# Antibody Fv variants against a cyclophilin-like domain

The target was a cyclophilin-like domain-containing protein from Pseudomonadota.

Target sequence: MTRILPGLLSAAVAWLPMVALDAAAQAAPQRVRLVGTDAVLTATLDVSPSASDFVSLLPLELTLEDYAATEKIAYLPRKLTTSGAPEVTRPQAGDLAYYAPWGNLALFHRGAAPARGLIRLGRLEGDLAPLRRPGPMRLRIERLP

Starting Fv, numbered sequentially along each chain: VH: QVQLQESGPGLVKPSETLSLTCTVSGFSSILHNWHWVRQAPGKGLEWLGVIYTGGYTEYNTPFTSRLTISVDTSKNQFSLKLSSVTAADTAVYYCAREKFGALDHWGQGTLVTVSS VL: EIVLTQSPDFQSVTPKEKVTITCRASQSVSNMLHWYQQKPDQSPKLLIKHATQSVSGIPSRFSGSGSGTDFTLTINSLEAEDAATYYCQQSASMPLTFGQGTKLEIK

Modelled complex:
């Protein structure tokens, strides 16, 4: 009767740490920090091939420019994968996005018309007011642990 | 100031490969997209293709089997090769820089004549 | 592929006149439409970007309007040096395409 209990206890202890690590690794959302001269923004990225490819470029230093009254943009150092992306996206204020036809990052501070080839990468968090100031904006973009 | 200059042979025989180089000079970042556009004598502008920052390329459909665009970042150069040329490929060839969809700087152009 | 159709193909004009050139896209290009000037034996030069935006070094007599499928380049008080061929170009979709051109000549 007592021989069954010792074997089960030893096997159960060996597996618990591995299961916890696997679950944490599978569920962890990627977050990024965008560090400017006068502002720091954060974003939570989508679970998508394009968003993962964007993370693989980090850290980046970019000088973003105004495009329309809706967004700040800068070229990325290469194109991202568009695998699995929707054909058309309507951008919303706070979207962190990629525009495939030009190969640029876009930070939306207002909504804009639907665009073919626009791919959302994630959402900016907090106050968008720093993005609404006219003029070039230098940002360092880095992973958050 | 960004300046672009095309170079290469002005005369190419039919069935051979047309090869051109665009040299980029002046104060500029290579972090732009670079295009080739041609113009047959007395005709309009025809887009050939683009090389993006990082080396990805896209070609206009009629040229996908014959056209190669490449870049040498160490020399600030990008190149065009067009294989199996015919008289229909006689044109002035331009290289151009793209900034967010607009071609804001152009080379002076080089005439390439395809003739036996 | 997006086809751009310009009108007119050719126009003979007098200095000081207002000139308009139109560009119609076969499908919406939003504001991703650009205008170029090409003088004889020269390379094209960017005049207007993103339908309406001015370009540094371009005289203020050049302006652009429109969005979607219908675009206009306007030259307010034509100068003799404006004799050239004018092209529209879209960047909304690959392949990039140009209009067939509009040639302006001075009387």
């Amino acid at each position: 009767m007592t021989r069954i209990l010792p074997g089960l206890l030893s096997a159960a202890v060996a597996w618990l740490p591995m299961v916890a690590l696997d679950a944490a690794a599978q569920a962890a959302p990627q977050r990024v920090r965008l560090v400017g001269t006068d502002a720091v923004l954060t974003a939570t990225l989508d679970v998508s091939p394009s968003a993962s490819d964007f993370v693989s470029l980090l850290p980046l230093e970019l000088t973003l420019e105004d495009y329309a009254a809706t967004e700040k943009i800068a070229y990325l150092p290469r194109k991202l994968t568009t695998s699995g992306a929707p054909e058309v996206t309507r951008p919303q204020a706070g979207d962190l996005a990629y525009y495939a036809p030009w190969g640029n990052l876009a930070l939306f501070h207002r909504g804009a018309a639907p665009a073919r080839g626009l791919i959302r990468l994630g959402r900016l968090e907090g106050d968008l007011a720093p993005l609404r100031r006219p003029g070039p904006m230098r940002l360092r973009i880095e992973r958050l642990p | 100031q960004v300046q672009l200059q095309e170079s290469g042979p002005g005369l190419v025989k039919p069935s051979e490969t047309l090869s051109l180089t665009c040299t980029v000079s002046g104060f500029s970042s290579i972090l732009h997209n670079w295009h080739w556009v041609r113009q047959a004598p007395g005709k309009g502008l025809e887009w050939l293709g683009v090389i993006y920052t990082g080396g990805y390329t896209e070609y206009n459909t009629p040229f996908t089997s014959r056209l190669t665009i490449s870049v040498d970042t160490s020399k600030n150069q990008f190149s065009l090769k067009l294989s199996s040329v015919t008289a229909a490929d006689t044109a002035v060839y331009y290289c151009a820089r793209e900034k967010f969809g607009a071609l804001d700087h152009w080379g002076q152009g080089t005439l390439v004549t395809v003739s036996s | 592929e997006i086809v751009l159709t310009q009108s007119p193909d050719f126009q003979s004009v007098t200095p000081k006149e207002k000139v308009t050139i139109t560009c119609r896209a076969s499908q919406s290009v939003s504001n991703m439409l650009h205008w170029y000037q090409q003088k004889p034996d020269q390379s094209p030069k960017l005049l207007i970007k993103h339908a309406t935006q001015s370009v540094s070094g371009i005289p203020s007599r050049f302006s652009g309007s429109g969005s979607g499928t219908d675009f206009t380049l306007t030259i307010n008080s034509l100068e003799a040096e404006d004799a050239a061929t004018y092209y529209c170009q879209q960047s909304a979709s690959m392949p990039l395409t140009f209009g067939q051109g509009t040639k302006l000549e001075i009387k």

All structures were computed, so every effect on binding should be read as a prediction rather than a measurement.

## The heavy-chain loops and CDR-L3

Round 1 combined heavy-chain L31F + G101F with light-chain A92R and scored far below the starting design, which remained the incumbent. Heavy-chain Leu31 had rested on target Pro77, heavy-chain Gly101 had grazed target Trp102, and light-chain Ala92 had brushed target Tyr99 and Pro101. The variant could not be placed reliably. Crowding by the larger side chains was plausible, but no single change could be blamed.

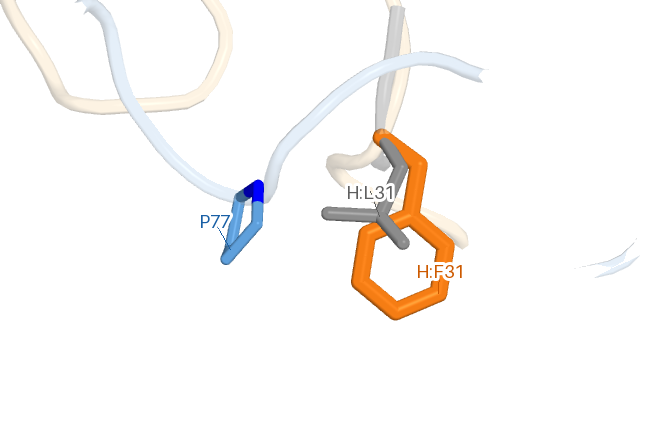
Heavy-chain L31F overlaid on the incumbent's pose near target Pro77, with the old side chain gray, the new one orange and the target blue. The close-ups each come from a single predicted structure, whose polar contacts are dashed; the text goes by what most predictions agree on, which may be fewer bonds.

In round 2, heavy-chain E98D was predicted to diminish binding greatly. Glu98, in CDR-H3, had hydrogen-bonded to target Tyr75 through both backbone and side chain, and its replacement left no dependable pose. Aspartate keeps the charge but is one methylene shorter, suggesting that reach mattered.

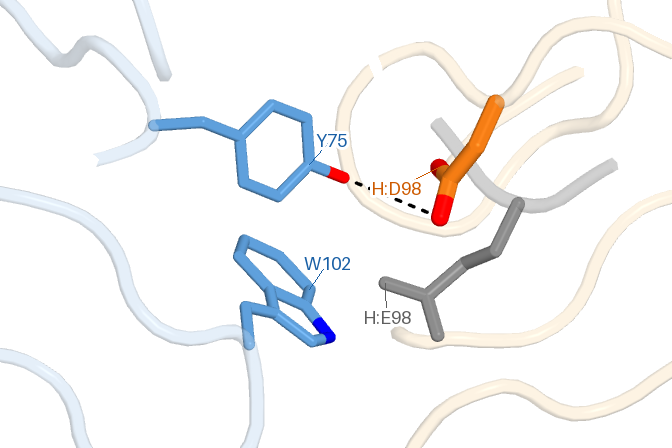
Heavy-chain E98D with target Tyr75 and Trp102.

Round 3 joined heavy-chain E58F + F100W to light-chain A92G, with a strongly negative predicted effect. Heavy-chain Phe100 had nestled against target Ile73, Ala74, Tyr75 and Trp102, its backbone hydrogen-bonding to that tyrosine. The other two positions had hardly met the target. Tryptophan may have been too large for this site, although the combined changes and uncertain pose left that unresolved.

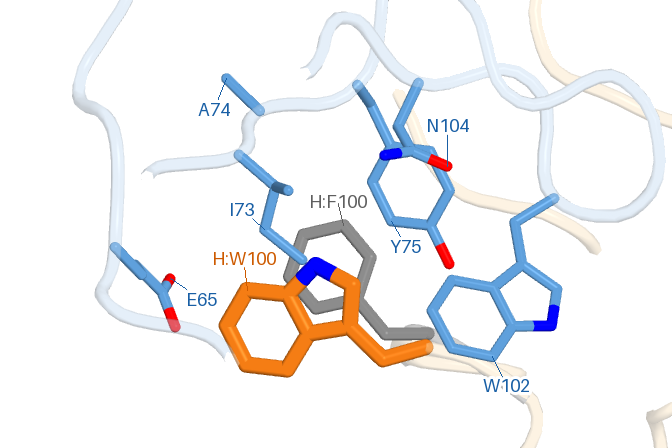
Heavy-chain F100W overlaid on the incumbent's pose among target Glu65, Ile73, Ala74, Tyr75, Trp102 and Asn104.

Heavy-chain T53E, in round 4, scored far below the incumbent. Thr53 of CDR-H2 had lain against target Pro77, and no convincing complex emerged with glutamate. A longer, charged side chain probably suited the nonpolar proline ring poorly.

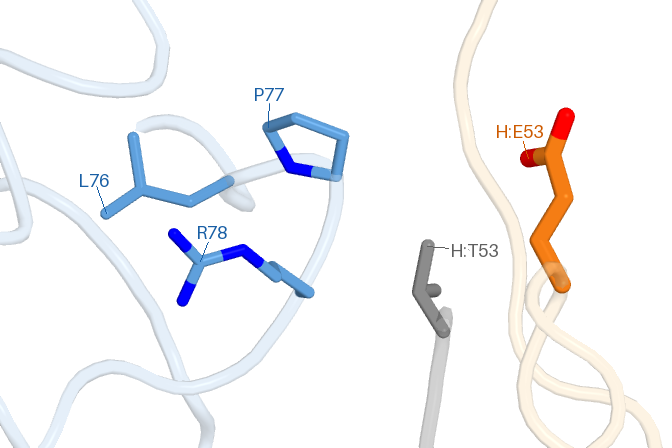
Heavy-chain T53E beside target Leu76, Pro77 and Arg78.

## The light-chain loops

Round 5 introduced light-chain M94L, which was predicted to boost binding and was carried forward. Met94 of CDR-L3 had only skimmed target Pro101, and leucine made no lasting contact, so the contacts did not explain the gain.

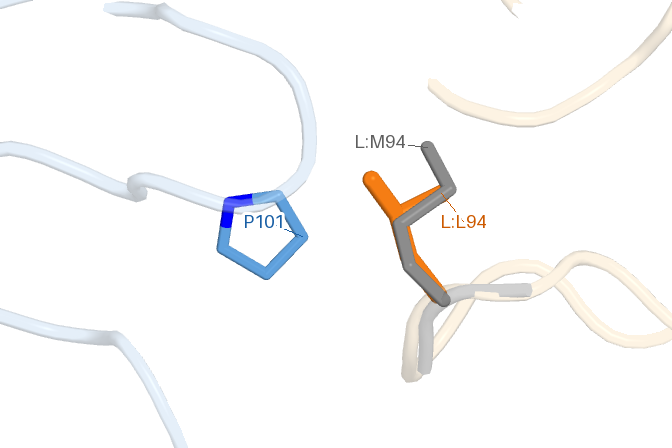
Light-chain M94L near target Pro101.

In round 6, light-chain N31R had a positive predicted effect and entered the incumbent. This CDR-L1 position exchanged a hydrogen bond to target Tyr67 for packing against target Tyr67 and Ala68, while heavy-chain His32 lost contact with target Tyr75. Arginine can lie along an aromatic ring, which may have helped in this setting.

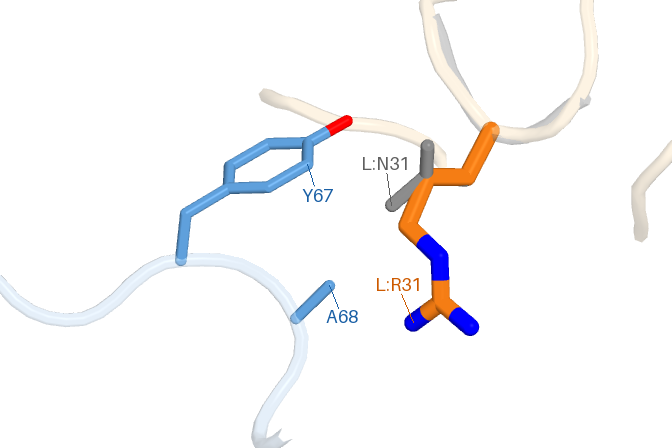
Light-chain N31R with target Tyr67 and Ala68.

Light-chain M32I, in round 7, scored about level with the incumbent and was not kept. Like methionine, isoleucine pressed against target Tyr99 and Trp102, so the two hydrophobic residues appeared interchangeable. Heavy-chain His32 regained target Tyr75 and heavy-chain Gly54 formed a backbone hydrogen bond with target Pro77, without net benefit.

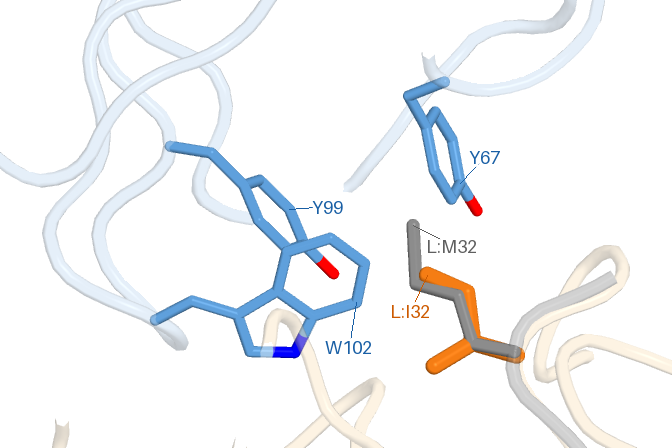
Light-chain M32I with target Tyr67, Tyr99 and Trp102.

Round 8 tested light-chain M32R, which scored above the incumbent and was retained. Arginine preserved the packing against target Tyr99 and Trp102 and added a hydrogen bond to that tyrosine. Elsewhere, heavy-chain Gly54 bonded to the backbone of target Pro77, light-chain Ser91 settled against target Trp102, and light-chain Arg31 lost its packing on target Tyr67 and Ala68. A positive charge beside aromatic rings is often favorable and may have contributed.

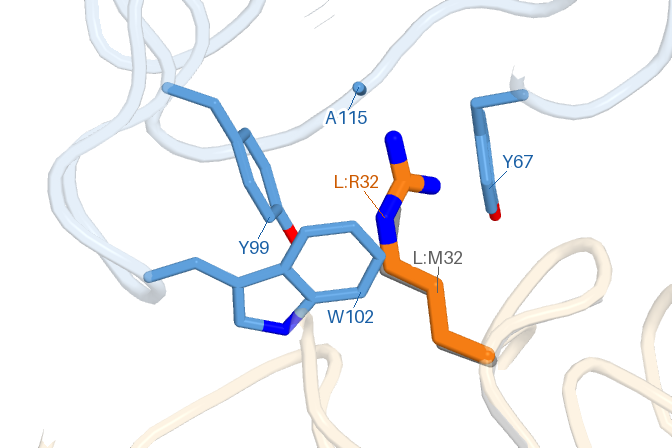
Light-chain M32R with target Tyr67, Tyr99, Trp102 and Ala115.

## Around target Trp102

For heavy-chain F100L, in round 9, the predicted effect was strongly negative. Leucine kept the backbone hydrogen bond to target Tyr75 and still met target Ile73, Tyr75 and Trp102, but lost phenylalanine's contacts with target Ala74 and Asn104. The pose shifted, and heavy-chain Leu31 parted from target Tyr75. The flat aromatic ring seemed to fill this site in a way the smaller, branched side chain could not.

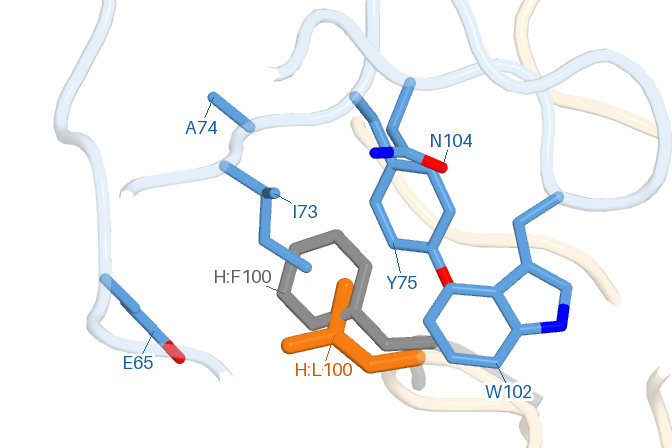
Heavy-chain F100L among target Glu65, Ile73, Ala74, Tyr75, Trp102 and Asn104.

In round 10, heavy-chain N33F was predicted to diminish binding sharply. Asn33 of CDR-H1 had touched target Tyr75 in the starting design and hydrogen-bonded to the backbone of target Trp102. Phenylalanine is bulkier and cannot form that bond, and either difference could explain why no reliable pose was found.

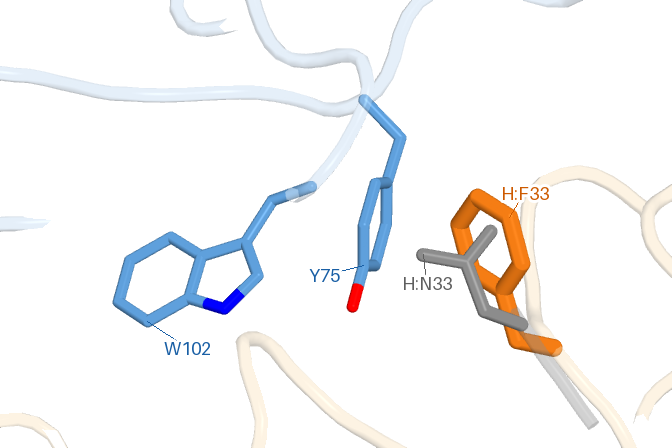
Heavy-chain N33F with target Tyr75 and Trp102.

Round 11 brought light-chain R32K, whose predicted effect was about neutral, and arginine stayed. Lysine still lay against target Tyr99 and Trp102 but lacked the hydrogen bond. Also lost were the links from heavy-chain Leu31 to target Tyr75, heavy-chain Gly54 to target Pro77, and light-chain His50 to target Trp102. Together with rounds 7 and 8, this suggested that a long, positively charged side chain mattered more than the hydrogen bond.

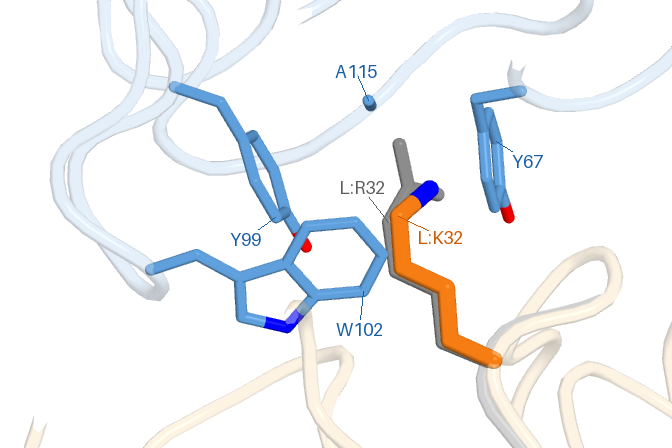
Light-chain R32K with target Tyr67, Tyr99, Trp102 and Ala115.

## CDR-H2 and the target's Pro77 loop

Heavy-chain Y56N scored roughly even with the incumbent in round 12 and was not adopted. Asparagine leaned on target Lys79 as tyrosine had, implying that this contact did not require an aromatic ring.

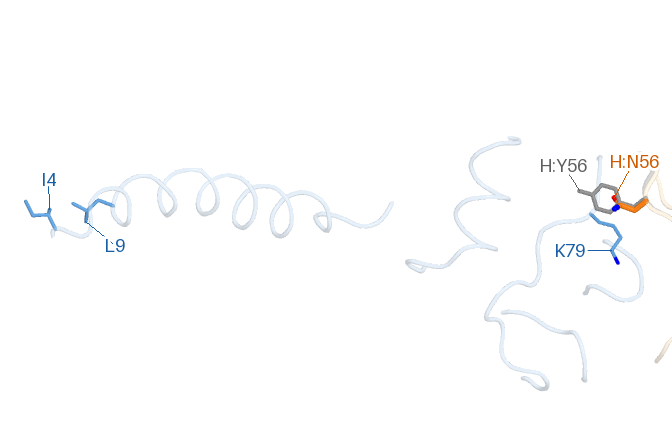
Heavy-chain Y56N with target Ile4, Leu9 and Lys79.

In round 13, heavy-chain G54P scored below the incumbent. Proline gained contact with target Arg78 but gave up glycine's backbone hydrogen bond with target Pro77. Heavy-chain Tyr52 and Thr53 also lost their packing against target Pro101 and Pro77, respectively. Proline lacks an amide hydrogen and restricts the backbone, so it may have unsettled the loop.

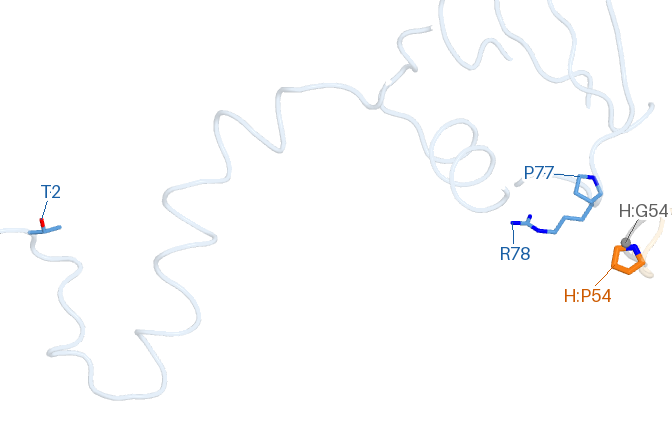
Heavy-chain G54P with target Thr2, Pro77 and Arg78.

## The loops facing target Tyr75 and Tyr99

Round 14 combined heavy-chain I30S + L31W with light-chain R31L; the predicted effect was positive, and all three were carried forward. Heavy-chain Trp31 kept leucine's contacts with target Tyr75 and Pro77 and added target Leu76. Heavy-chain position 30 made no persistent contact before or after, light-chain position 31 still only grazed target Tyr67 and Ala68, and light-chain His50 lost contact with target Trp102. The gain could not be assigned to any one change.

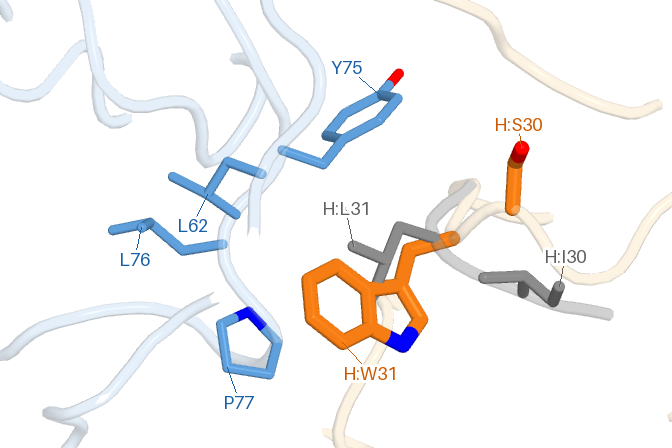
Heavy-chain I30S + L31W with target Leu62, Tyr75, Leu76 and Pro77.

Round 15 combined heavy-chain Y52F + F100V with light-chain R32M and scored far below the incumbent, yielding no trustworthy pose. Heavy-chain Tyr52 had packed against target Lys79, Pro101 and Trp102, and phenylalanine lacked the hydroxyl that bonded to the backbone of target Pro101. The other changes removed the CDR-H3 ring and the charge beside target Tyr99. Round 9 made the missing ring a likely contributor, but its share was not isolated.

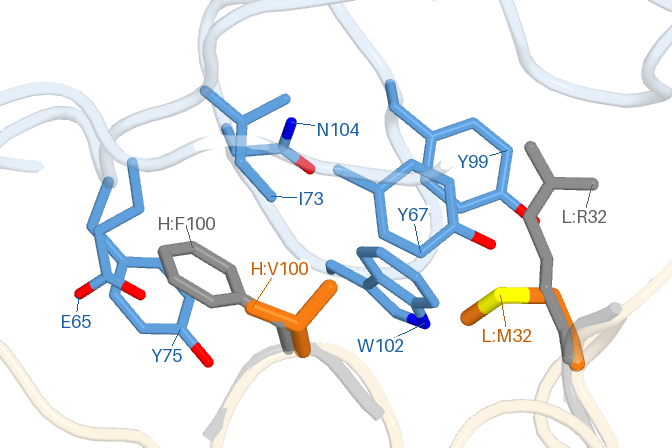
Heavy-chain F100V and light-chain R32M overlaid on the incumbent's pose with target Glu65, Tyr67, Ile73, Tyr75, Tyr99, Trp102 and Asn104.

In round 16, heavy-chain W31V was predicted to leave binding about unchanged, and tryptophan stayed. Valine retained target Tyr75 but no longer reached target Leu76 or Pro77. The broader packing thus appeared dispensable, which cautioned against crediting round 14 to tryptophan's size.

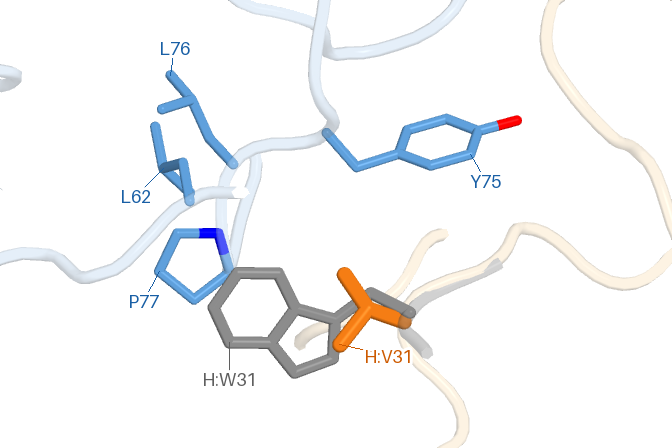
Heavy-chain W31V with target Leu62, Tyr75, Leu76 and Pro77.

## The whole interface

The best design was the incumbent from round 14, carrying heavy-chain I30S + L31W and light-chain N31L + M32R + M94L. It scored far above the start, and its interface was predicted with confidence.

Final Fv: VH: QVQLQESGPGLVKPSETLSLTCTVSGFSSSWHNWHWVRQAPGKGLEWLGVIYTGGYTEYNTPFTSRLTISVDTSKNQFSLKLSSVTAADTAVYYCAREKFGALDHWGQGTLVTVSS VL: EIVLTQSPDFQSVTPKEKVTITCRASQSVSLRLHWYQQKPDQSPKLLIKHATQSVSGIPSRFSGSGSGTDFTLTINSLEAEDAATYYCQQSASLPLTFGQGTKLEIK

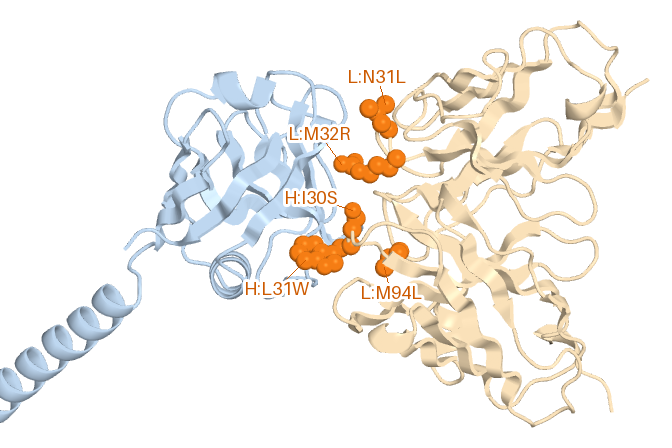
The final complex, with the target pale blue, the binder pale orange and side chains that differ from the start as orange spheres.

The predictions favored a close heavy-chain fit around target Tyr75 and Trp102: a phenylalanine ring at position 100, glutamate's full reach at 98 and a small, hydrogen-bonding asparagine at 33. Beside target Pro77, they favored compact heavy-chain Thr53 and flexible Gly54. At light-chain position 32, they preferred arginine or lysine against target Tyr99 and Trp102, and at 94, for unclear reasons, leucine.

The final model also held a salt bridge from heavy-chain Lys99 to target Glu65, and hydrogen bonds from heavy-chain Tyr52 to target Pro101 and from light-chain Ser91 and Ala92 to target Trp102 and Tyr99, respectively, none of them tested alone. Heavy-chain positions 31 and 56 tolerated smaller residues. Elsewhere on the heavy chain, the predictions argued against shortening Glu98, making Phe100 aliphatic, or placing a bulky ring at 33, glutamate at 53 or proline at 54.